# Shaping a minibinder against a Halothiobacillus dehydrogenase

The target, an FAD/FMN-containing dehydrogenase from Halothiobacillus sp., or possibly one domain of it: MLRLLLASLFAFTLALSGPAAGVTIGDTLPELEFPTQHDEMRPFPGQAHWILFTGEKKTAELAQMALQDLTSEQMEALNLVYLMDISPMPSLITRMFMLPKMRELDYTVLLARESGLTDFMPREAGQITVIRLEEGRVASINFLSEATQLRELLGLPDHP

The starting minibinder, 63 residues long: MNLSPEDRELRRLFGAARRELRRHAERYRAAGLDPDPDNSRWFPADLLEEYQEGYAEFLERVA

A model of the two together, with the target as the first chain:
């Protein structure tokens, strides 16, 4: 008990360490609701076959690079759900500066705005988490550090 | 200067956001985290630049 509390406190203060735990192969994901960048509540994981997760500025930038030409129609065709953890962001800063930019995206992003909501998600520092679901269970977990890796995994064409 | 009710609220929000940004930067400094803007976390220096640009645009619009 005490060691877990101290580890949690150190993890917060060190910010750069990724947790080792999270869902694993064969698990289901928790059923939650998250707002989009347009303040619309959406189910998670819903009917997703692919879950994309970013919890850091650099990984969010890599995902944006990989998906910059993605449309909502393509996102639906892939059954792709993108969850972004922005809970470290101050709320007024998020509302005034981040959300307006995100509303210009042609695809939907689900936002976790409170601490702890994404603790179930496996992650590696500096890498995008990609989970494939089959019949609602985790079939694969990949950690990607390059935009081209993400596009290849999702079957998207090379950037034109 | 008589700002519209909407612009008075927006000015208040900029003030609140600046205080939020200061507290965020203080948390980073107290934790010993590097405030380098190239850090992989949501960094106060990046947020400060966004704030400064947005506030300057607001001031110019209401002038």
């Amino acid at each position: 008990m005490l060691r877990l509390l101290l580890a949690s406190l150190f993890a917060f203060t060190l910010a750069l360490s990724g947790p080792a735990a999270g869902v694993t192969i064969g698990d289901t994901l928790p059923e939650l609701e998250f707002p989009t960048q347009h303040d619309e509540m959406r189910p998670f994981p819903g009917q997703a076959h692919w879950i994309l997760f970013t919890g850091e500025k650099k990984t969010a930038e890599l995902a944006q690079m990989a998906l910059q030409d993605l449309t909502s129609e393509q996102m639906e065709a892939l059954n792709l759900v993108y969850l972004m953890d922005i809970s470290p962001m101050p709320s007024l800063i998020t509302r005034m500066f981040m959300l307006p930019k995100m509303r210009e995206l042609d695809y939907t992003v689900l936002l976790a705005r409170e601490s702890g909501l994404t603790d179930f998600m496996p992650r590696e520092a500096g890498q995008i988490t990609v989970i494939r679901l089959e019949e609602g269970r985790v079939a694969s977990i990949n950690f990607l550090s390059e935009a081209t890796q993400l596009r290849e995994l999702l079957g998207l064409p090379d950037h034109p | 200067m008589n700002l519209s009710p909407e612009d008075r609220e927006l000015r208040r929000l900029f003030g609140a956001a600046r205080r939020e940004l200061r507290r965020h930067a203080e948390r980073y400094r107290a934790a010993g985290l590097d405030p380098d803007p190239d850090n992989s976390r949501w960094f106060p220096a990046d947020l400060l630049e966004e704030y400064q640009e947005g506030y300057a645009e607001f001031l110019e619009r209401v002038a």

The target site combines a largely nonpolar stretch, including P88, M89, P90, L92, I93, M96, F97 and M98, with charged E56, K57, K58 and K101. The binder faces it with two helices and their connecting loop.

Every structure and outcome here comes from prediction, with no affinity measured. Each variant changes the current lead, initially the starting design, and is compared with it.

## Helix 2 and the connecting loop

Problem: What does E50->W do in the binder's helix 2?

Solution: The predicted effect is positive, and this variant becomes the current lead. Glutamate forms a salt bridge with target K101, whereas tryptophan lies against target F97, M98 and K101. Covering nonpolar surface apparently outweighs losing the charge pair.

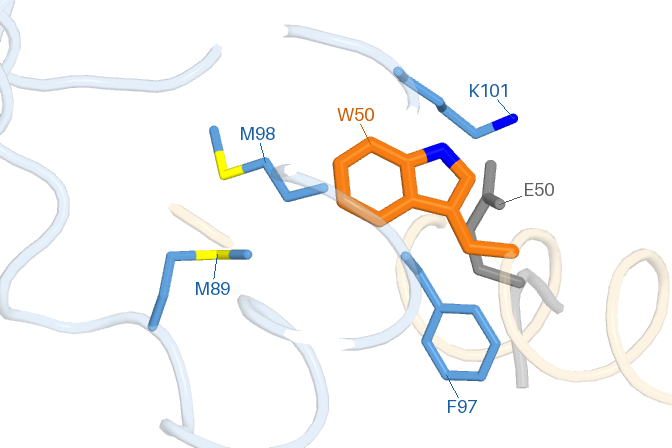
E50->W beside target M89, F97, M98 and K101, with the old side chain gray, the new one orange and target residues blue. The close-ups each come from a single predicted structure, whose polar contacts are dashed; only those that persist from model to model count as bonds in the text.

Problem: How does S40->D fare in the binder's loop?

Solution: It brings a large predicted loss. Serine only grazes target K57, and with aspartate the binder cannot be placed reliably. So faint a contact does not explain the result, though repulsion from nearby target E56 is possible.

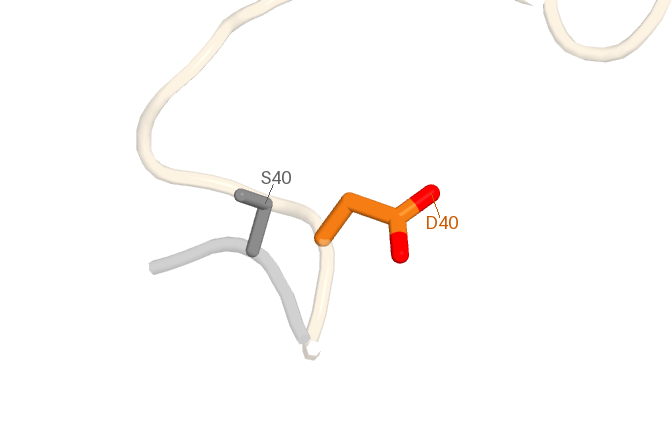
The binder's S40->D change in close-up.

Problem: What follows from F43->P, farther along the loop?

Solution: A large predicted gain makes this the current lead. Phenylalanine hardly reaches target K57, while proline rests against it. Binder R41 gains a backbone-to-backbone hydrogen bond with K57, and binder W42 bonds to the backbone of target D85. Proline restricts backbone motion, so it may hold the loop in a shape that fits.

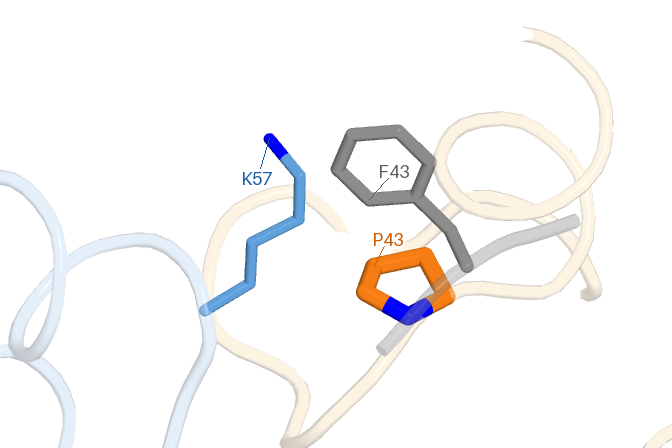
F43->P beside target K57.

Problem: What happens with W42->H, next to that proline?

Solution: The predicted effect is strongly negative. Tryptophan contacts target E56, K57, I86, P88, M89 and M98 and bonds to the D85 backbone, but histidine keeps no lasting contact. Binder R41 also loses its bond to target K57, and binder L21 leaves target I93. The smaller, more polar ring seems unable to anchor the loop.

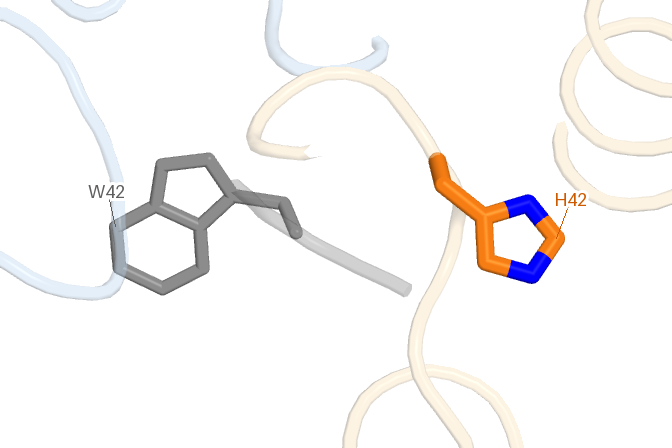
W42->H, with the old binder laid onto the new pose.

## Helix 1 and the loop

Problem: How does helix 1 respond to F14->Q?

Solution: The predicted loss is large. Phenylalanine sits against target M96 and F97, and the glutamine variant has no dependable placement. A polar amide is probably a poor partner for these greasy side chains.

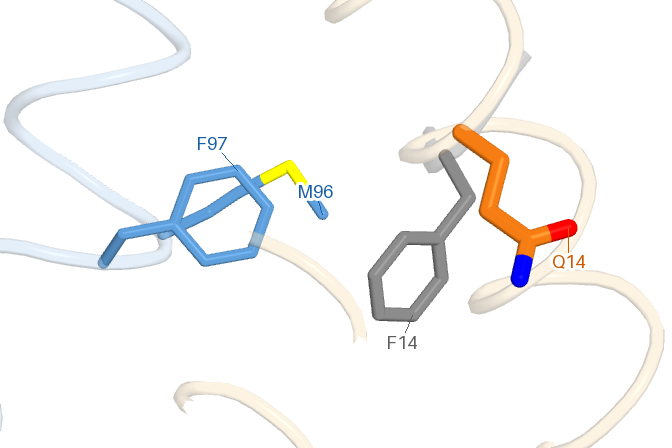
F14->Q near target M96 and F97, with the variant laid onto the earlier design's pose.

Problem: What does W42->M do in the loop?

Solution: It gives a large predicted loss. Methionine retains target K57, P88 and M89, but gives up E56, I86, M98 and the bond to D85. Since histidine also falls short, the position seems to need tryptophan's broad surface, beyond simply being aromatic or hydrophobic.

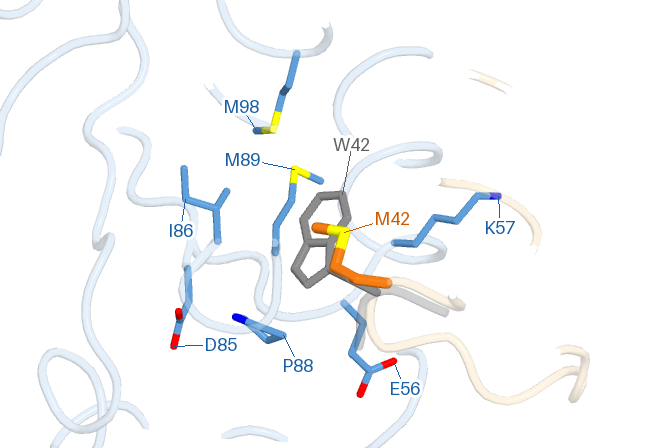
W42->M among target E56, K57, D85, I86, P88, M89 and M98.

Problem: What comes of A17->L in helix 1?

Solution: The predicted effect is strongly negative. Alanine touches target L92, while leucine meets I93 and F97 instead. Binder N39 and S40 gain backbone bonds around target K57 and K58, but binder H24 leaves target P90, and binder R41 and W42 lose their hydrogen bonds. The added bulk probably shifts how the whole binder sits.

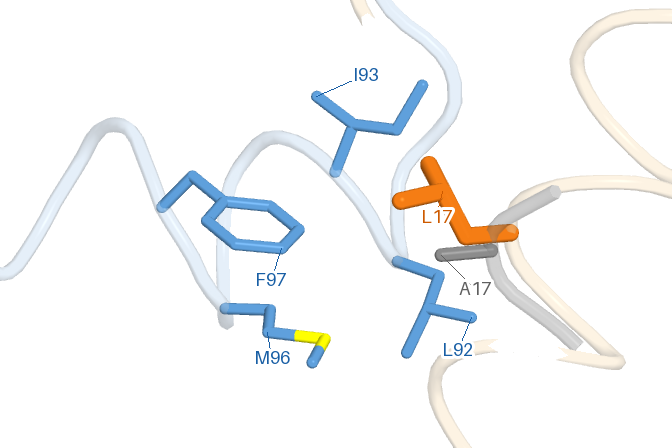
A17->L near target L92, I93, M96 and F97.

Problem: What do P35->E and R41->N in the loop do together with A56->F in helix 2?

Solution: They yield a predicted gain, and all are carried into the current lead. Binder positions 35 and 56 make no persistent target contact before or after. R41's contact with target E56 and backbone bond to K57 give way to N41 brushing G55 and P88. Binder S40 now hydrogen bonds to target E56 and the K57 backbone and touches K58, while binder W42 loses its bond to D85. The loop's new arrangement may help, but no single change can take the credit.

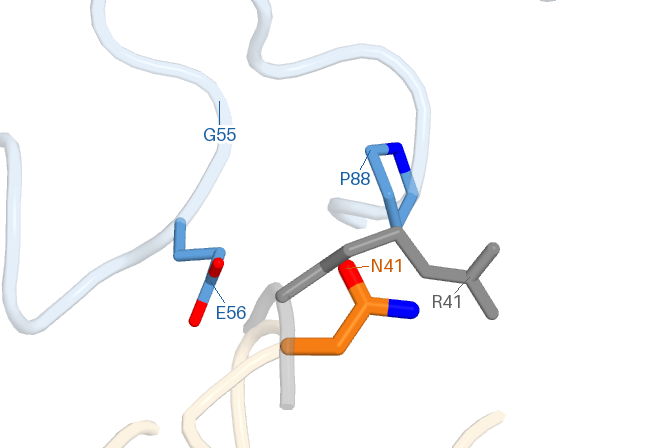
R41->N beside target G55, E56 and P88.

Problem: In this loop, what does S40->K do?

Solution: The predicted effect is negative. Lysine touches target E56 but loses serine's hydrogen bonds to E56 and K57 and its contact with K58. A new bond from binder E20 to the target I93 backbone evidently does not compensate, and opposite charges produce no salt bridge here.

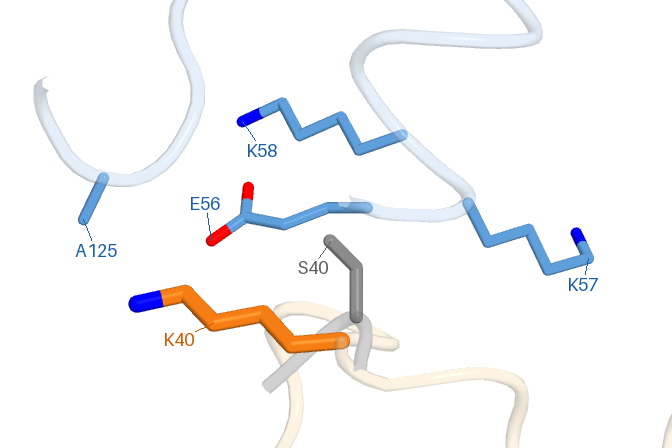
S40->K near target E56, K57, K58 and A125.

## Along helix 1

Problem: What is the effect of A16->V?

Solution: The predicted effect is neutral, so the current lead stays. Alanine skims target L92, whereas valine settles against it, as does binder L13. This extra nonpolar contact seems to add little.

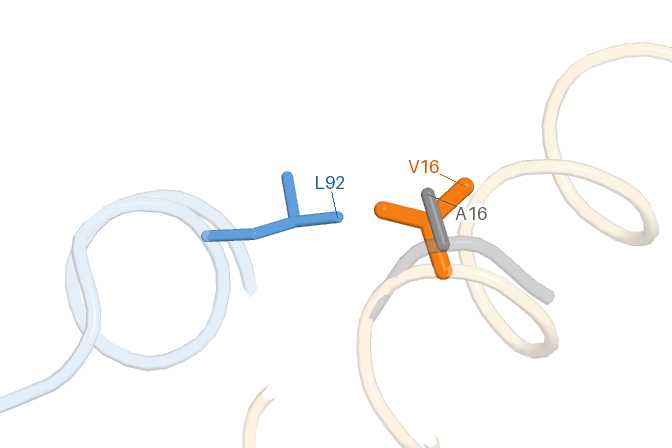
A16->V beside target L92.

Problem: How does L10->F fare, earlier in the helix?

Solution: It produces a predicted loss. Leucine lightly touches target M96, and phenylalanine holds no regular contact, although binder P43 gains contact with target K57. These small differences leave the loss largely unexplained.

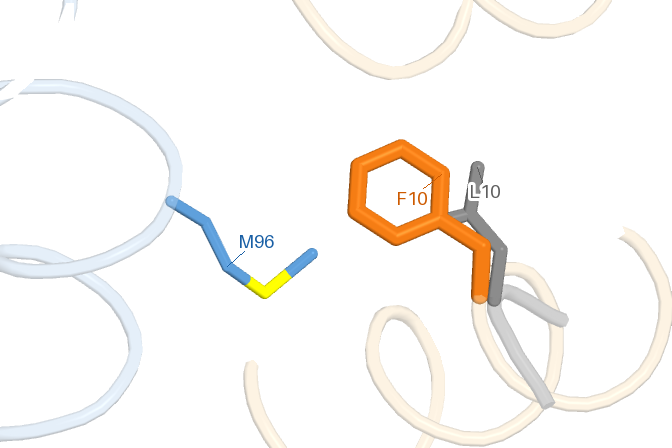
L10->F near target M96.

Problem: What happens with E20->L?

Solution: A large predicted loss follows. Glutamate lies against target P90 and L92 and hydrogen bonds to the L92 backbone; with leucine, the binder's position becomes uncertain. Backbone NH groups at the start of a helix often welcome an acceptor, which leucine's side chain cannot supply, however nonpolar the surroundings.

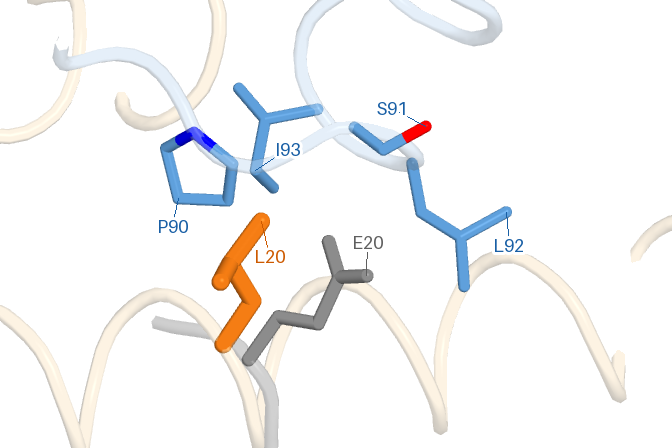
E20->L near target P90, S91, L92 and I93, with the variant laid onto the earlier design's pose.

Problem: What if F14->A and E20->K are combined with L47->M in helix 2?

Solution: The predicted effect is strongly negative. No trustworthy arrangement emerges once F14 against target M96 and F97, E20 at P90 and L92, and L47 against I93 are all replaced. Losing the ring and the acceptor could each matter, as the earlier single changes suggest, but methionine's part is unknown.

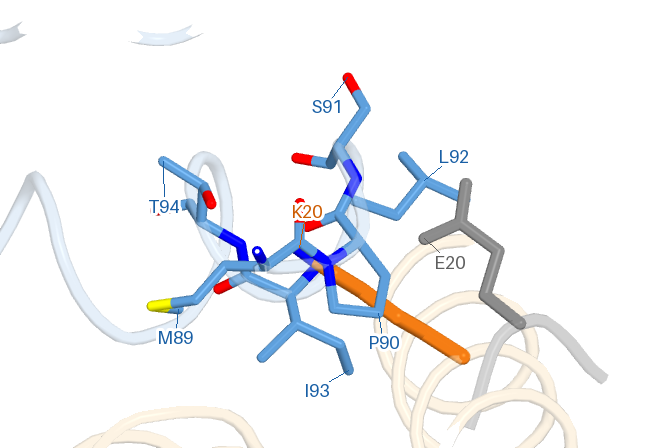
E20->K near target M89 through T94, with the variant laid onto the earlier design's pose.

## The loop and its flanking helices

Problem: What does S40->A do in the loop?

Solution: The predicted loss is large. Alanine keeps none of serine's contacts with target E56, K57 and K58, though binder L47 gains target P90. Only a hydroxyl is removed, which suggests that its bond to E56 helps seat the loop.

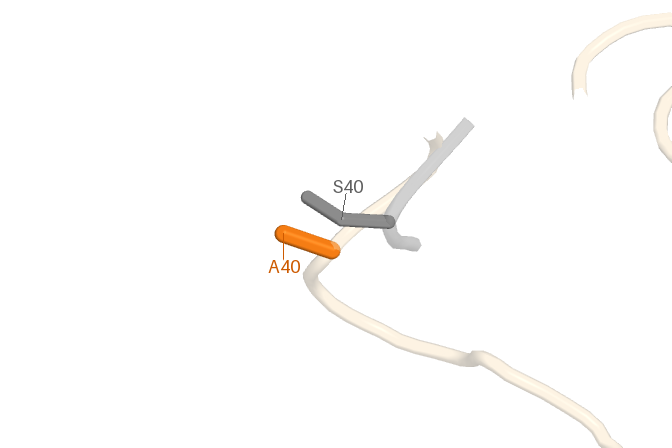
S40->A, with the old binder laid onto the new pose.

Problem: How does helix 2 respond to Y51->V?

Solution: There is no clear predicted gain or loss, and the change is not kept. Both residues touch target F97. Binder S40 adds a bond to the target K58 backbone, and binder W50 reaches target I93. An aromatic ring appears optional here.

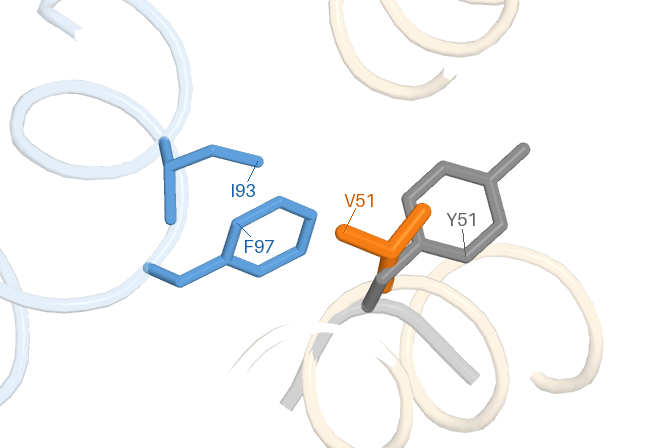
Y51->V near target I93 and F97.

Problem: What comes of S40->W in the loop?

Solution: The predicted effect is negative. Tryptophan keeps the backbone bond to target K57 and touches E56, K58 and A125, but lacks serine's hydrogen bond to E56. Wider coverage may soften the loss compared with alanine, without replacing the hydroxyl.

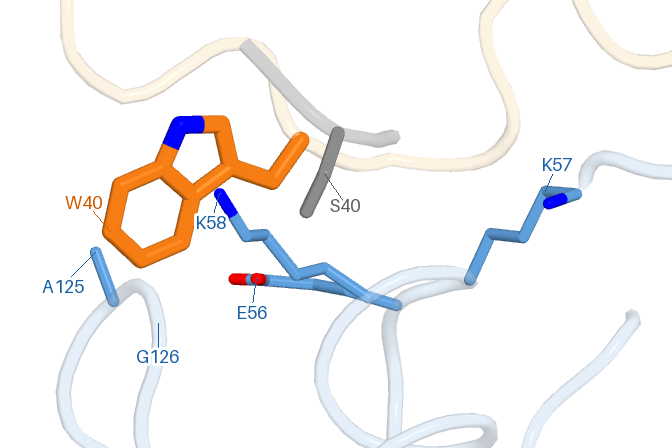
S40->W near target E56, K57, K58, A125 and G126.

Problem: How do A16->L in helix 1, N41->R in the loop and G54->A in helix 2 fare together?

Solution: They cause a large predicted loss. Position 16 still only grazes target L92, and position 41 trades faint contact with target G55 and P88 for E56 and P88. A54 meets target F97 more fully than glycine, while binder W42 gains target M84 and regains its D85 bond. These mostly added contacts do not explain the loss.

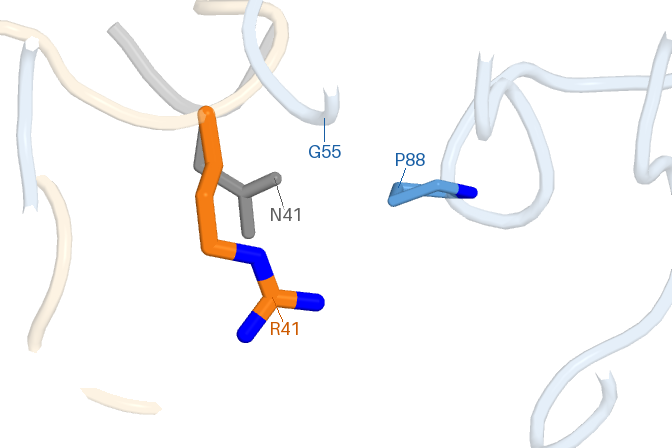
N41->R near target G55 and P88.

Problem: What results from A17->L in helix 1, S40->H in the loop and D46->G in helix 2?

Solution: The predicted effect is strongly negative, and the binder cannot be positioned with confidence. The changes replace A17 against target L92, S40 with its bonds to target E56 and K57, and D46 with its salt bridge to K57. A17->L alone is already costly in an earlier lead, but the shares here cannot be separated.

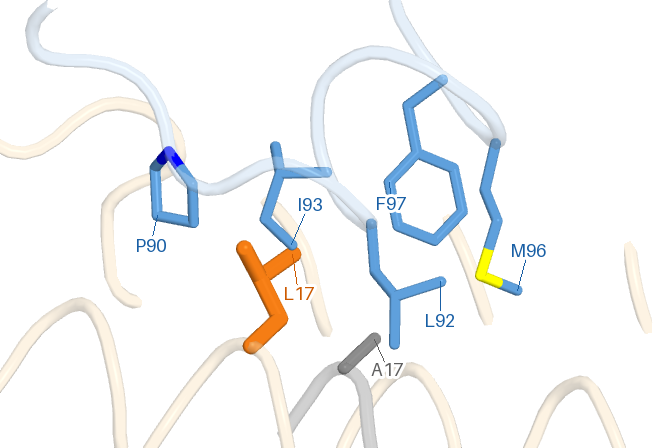
A17->L near target P90, L92, I93, M96 and F97, with the variant laid onto the earlier design's pose.

Problem: What does A16->L do by itself?

Solution: The predicted effect is neutral, leaving the current lead in place. Leucine contacts target L92 more fully than alanine, and binder P43 gains contact with target K57. Position 16 appears tolerant, so the earlier combined loss probably involves N41->R, G54->A or an interplay among the changes.

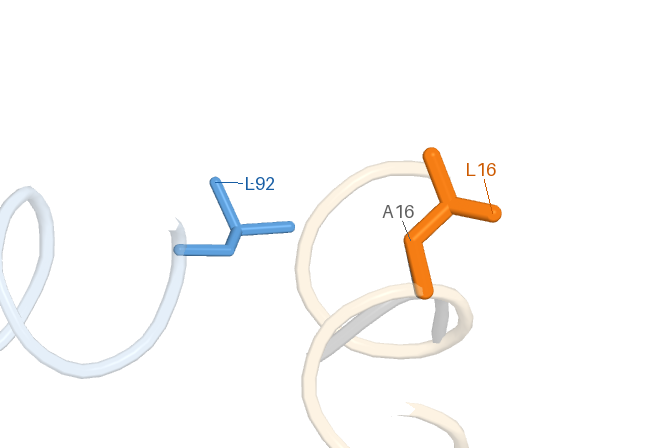
A16->L beside target L92.

## The whole interface

The best design carries E50->W, F43->P, P35->E, R41->N and A56->F. It shows a large predicted gain over the start, and its modelled interface is confident.

Its sequence: MNLSPEDRELRRLFGAARRELRRHAERYRAAGLDEDPDNSNWPPADLLEWYQEGYFEFLERVA

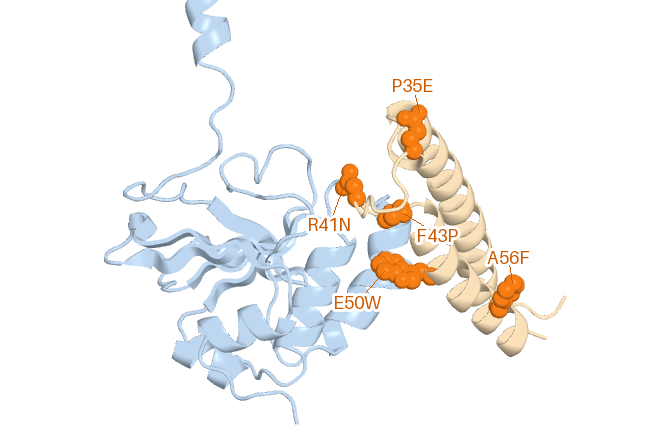
The final complex, with the target pale blue, the binder pale orange and side chains that differ from the start as orange spheres.

Against the target's nonpolar stretch, the predictions favor large aromatic binder residues: F14 at target M96 and F97, W42 reaching from target E56 and K57 to P88, M89 and M98, and W50 across target K57, M89, F97 and M98. Binder L13, H24, L47 and Y51 complete the contact, with valine tolerated at 51.

They also favor well-placed polar groups: binder E20 accepting a bond from the target L92 backbone, and the small S40 hydroxyl bonding to target E56, in a loop with proline at 43. Binder D46 pairs with target K57, though it is never tested alone.

The predictions argue against shrinking W42, making F14 polar, removing the acceptor at 20, replacing S40, or enlarging A17 or L10. Extra nonpolar bulk at 16 is tolerated but brings no predicted gain.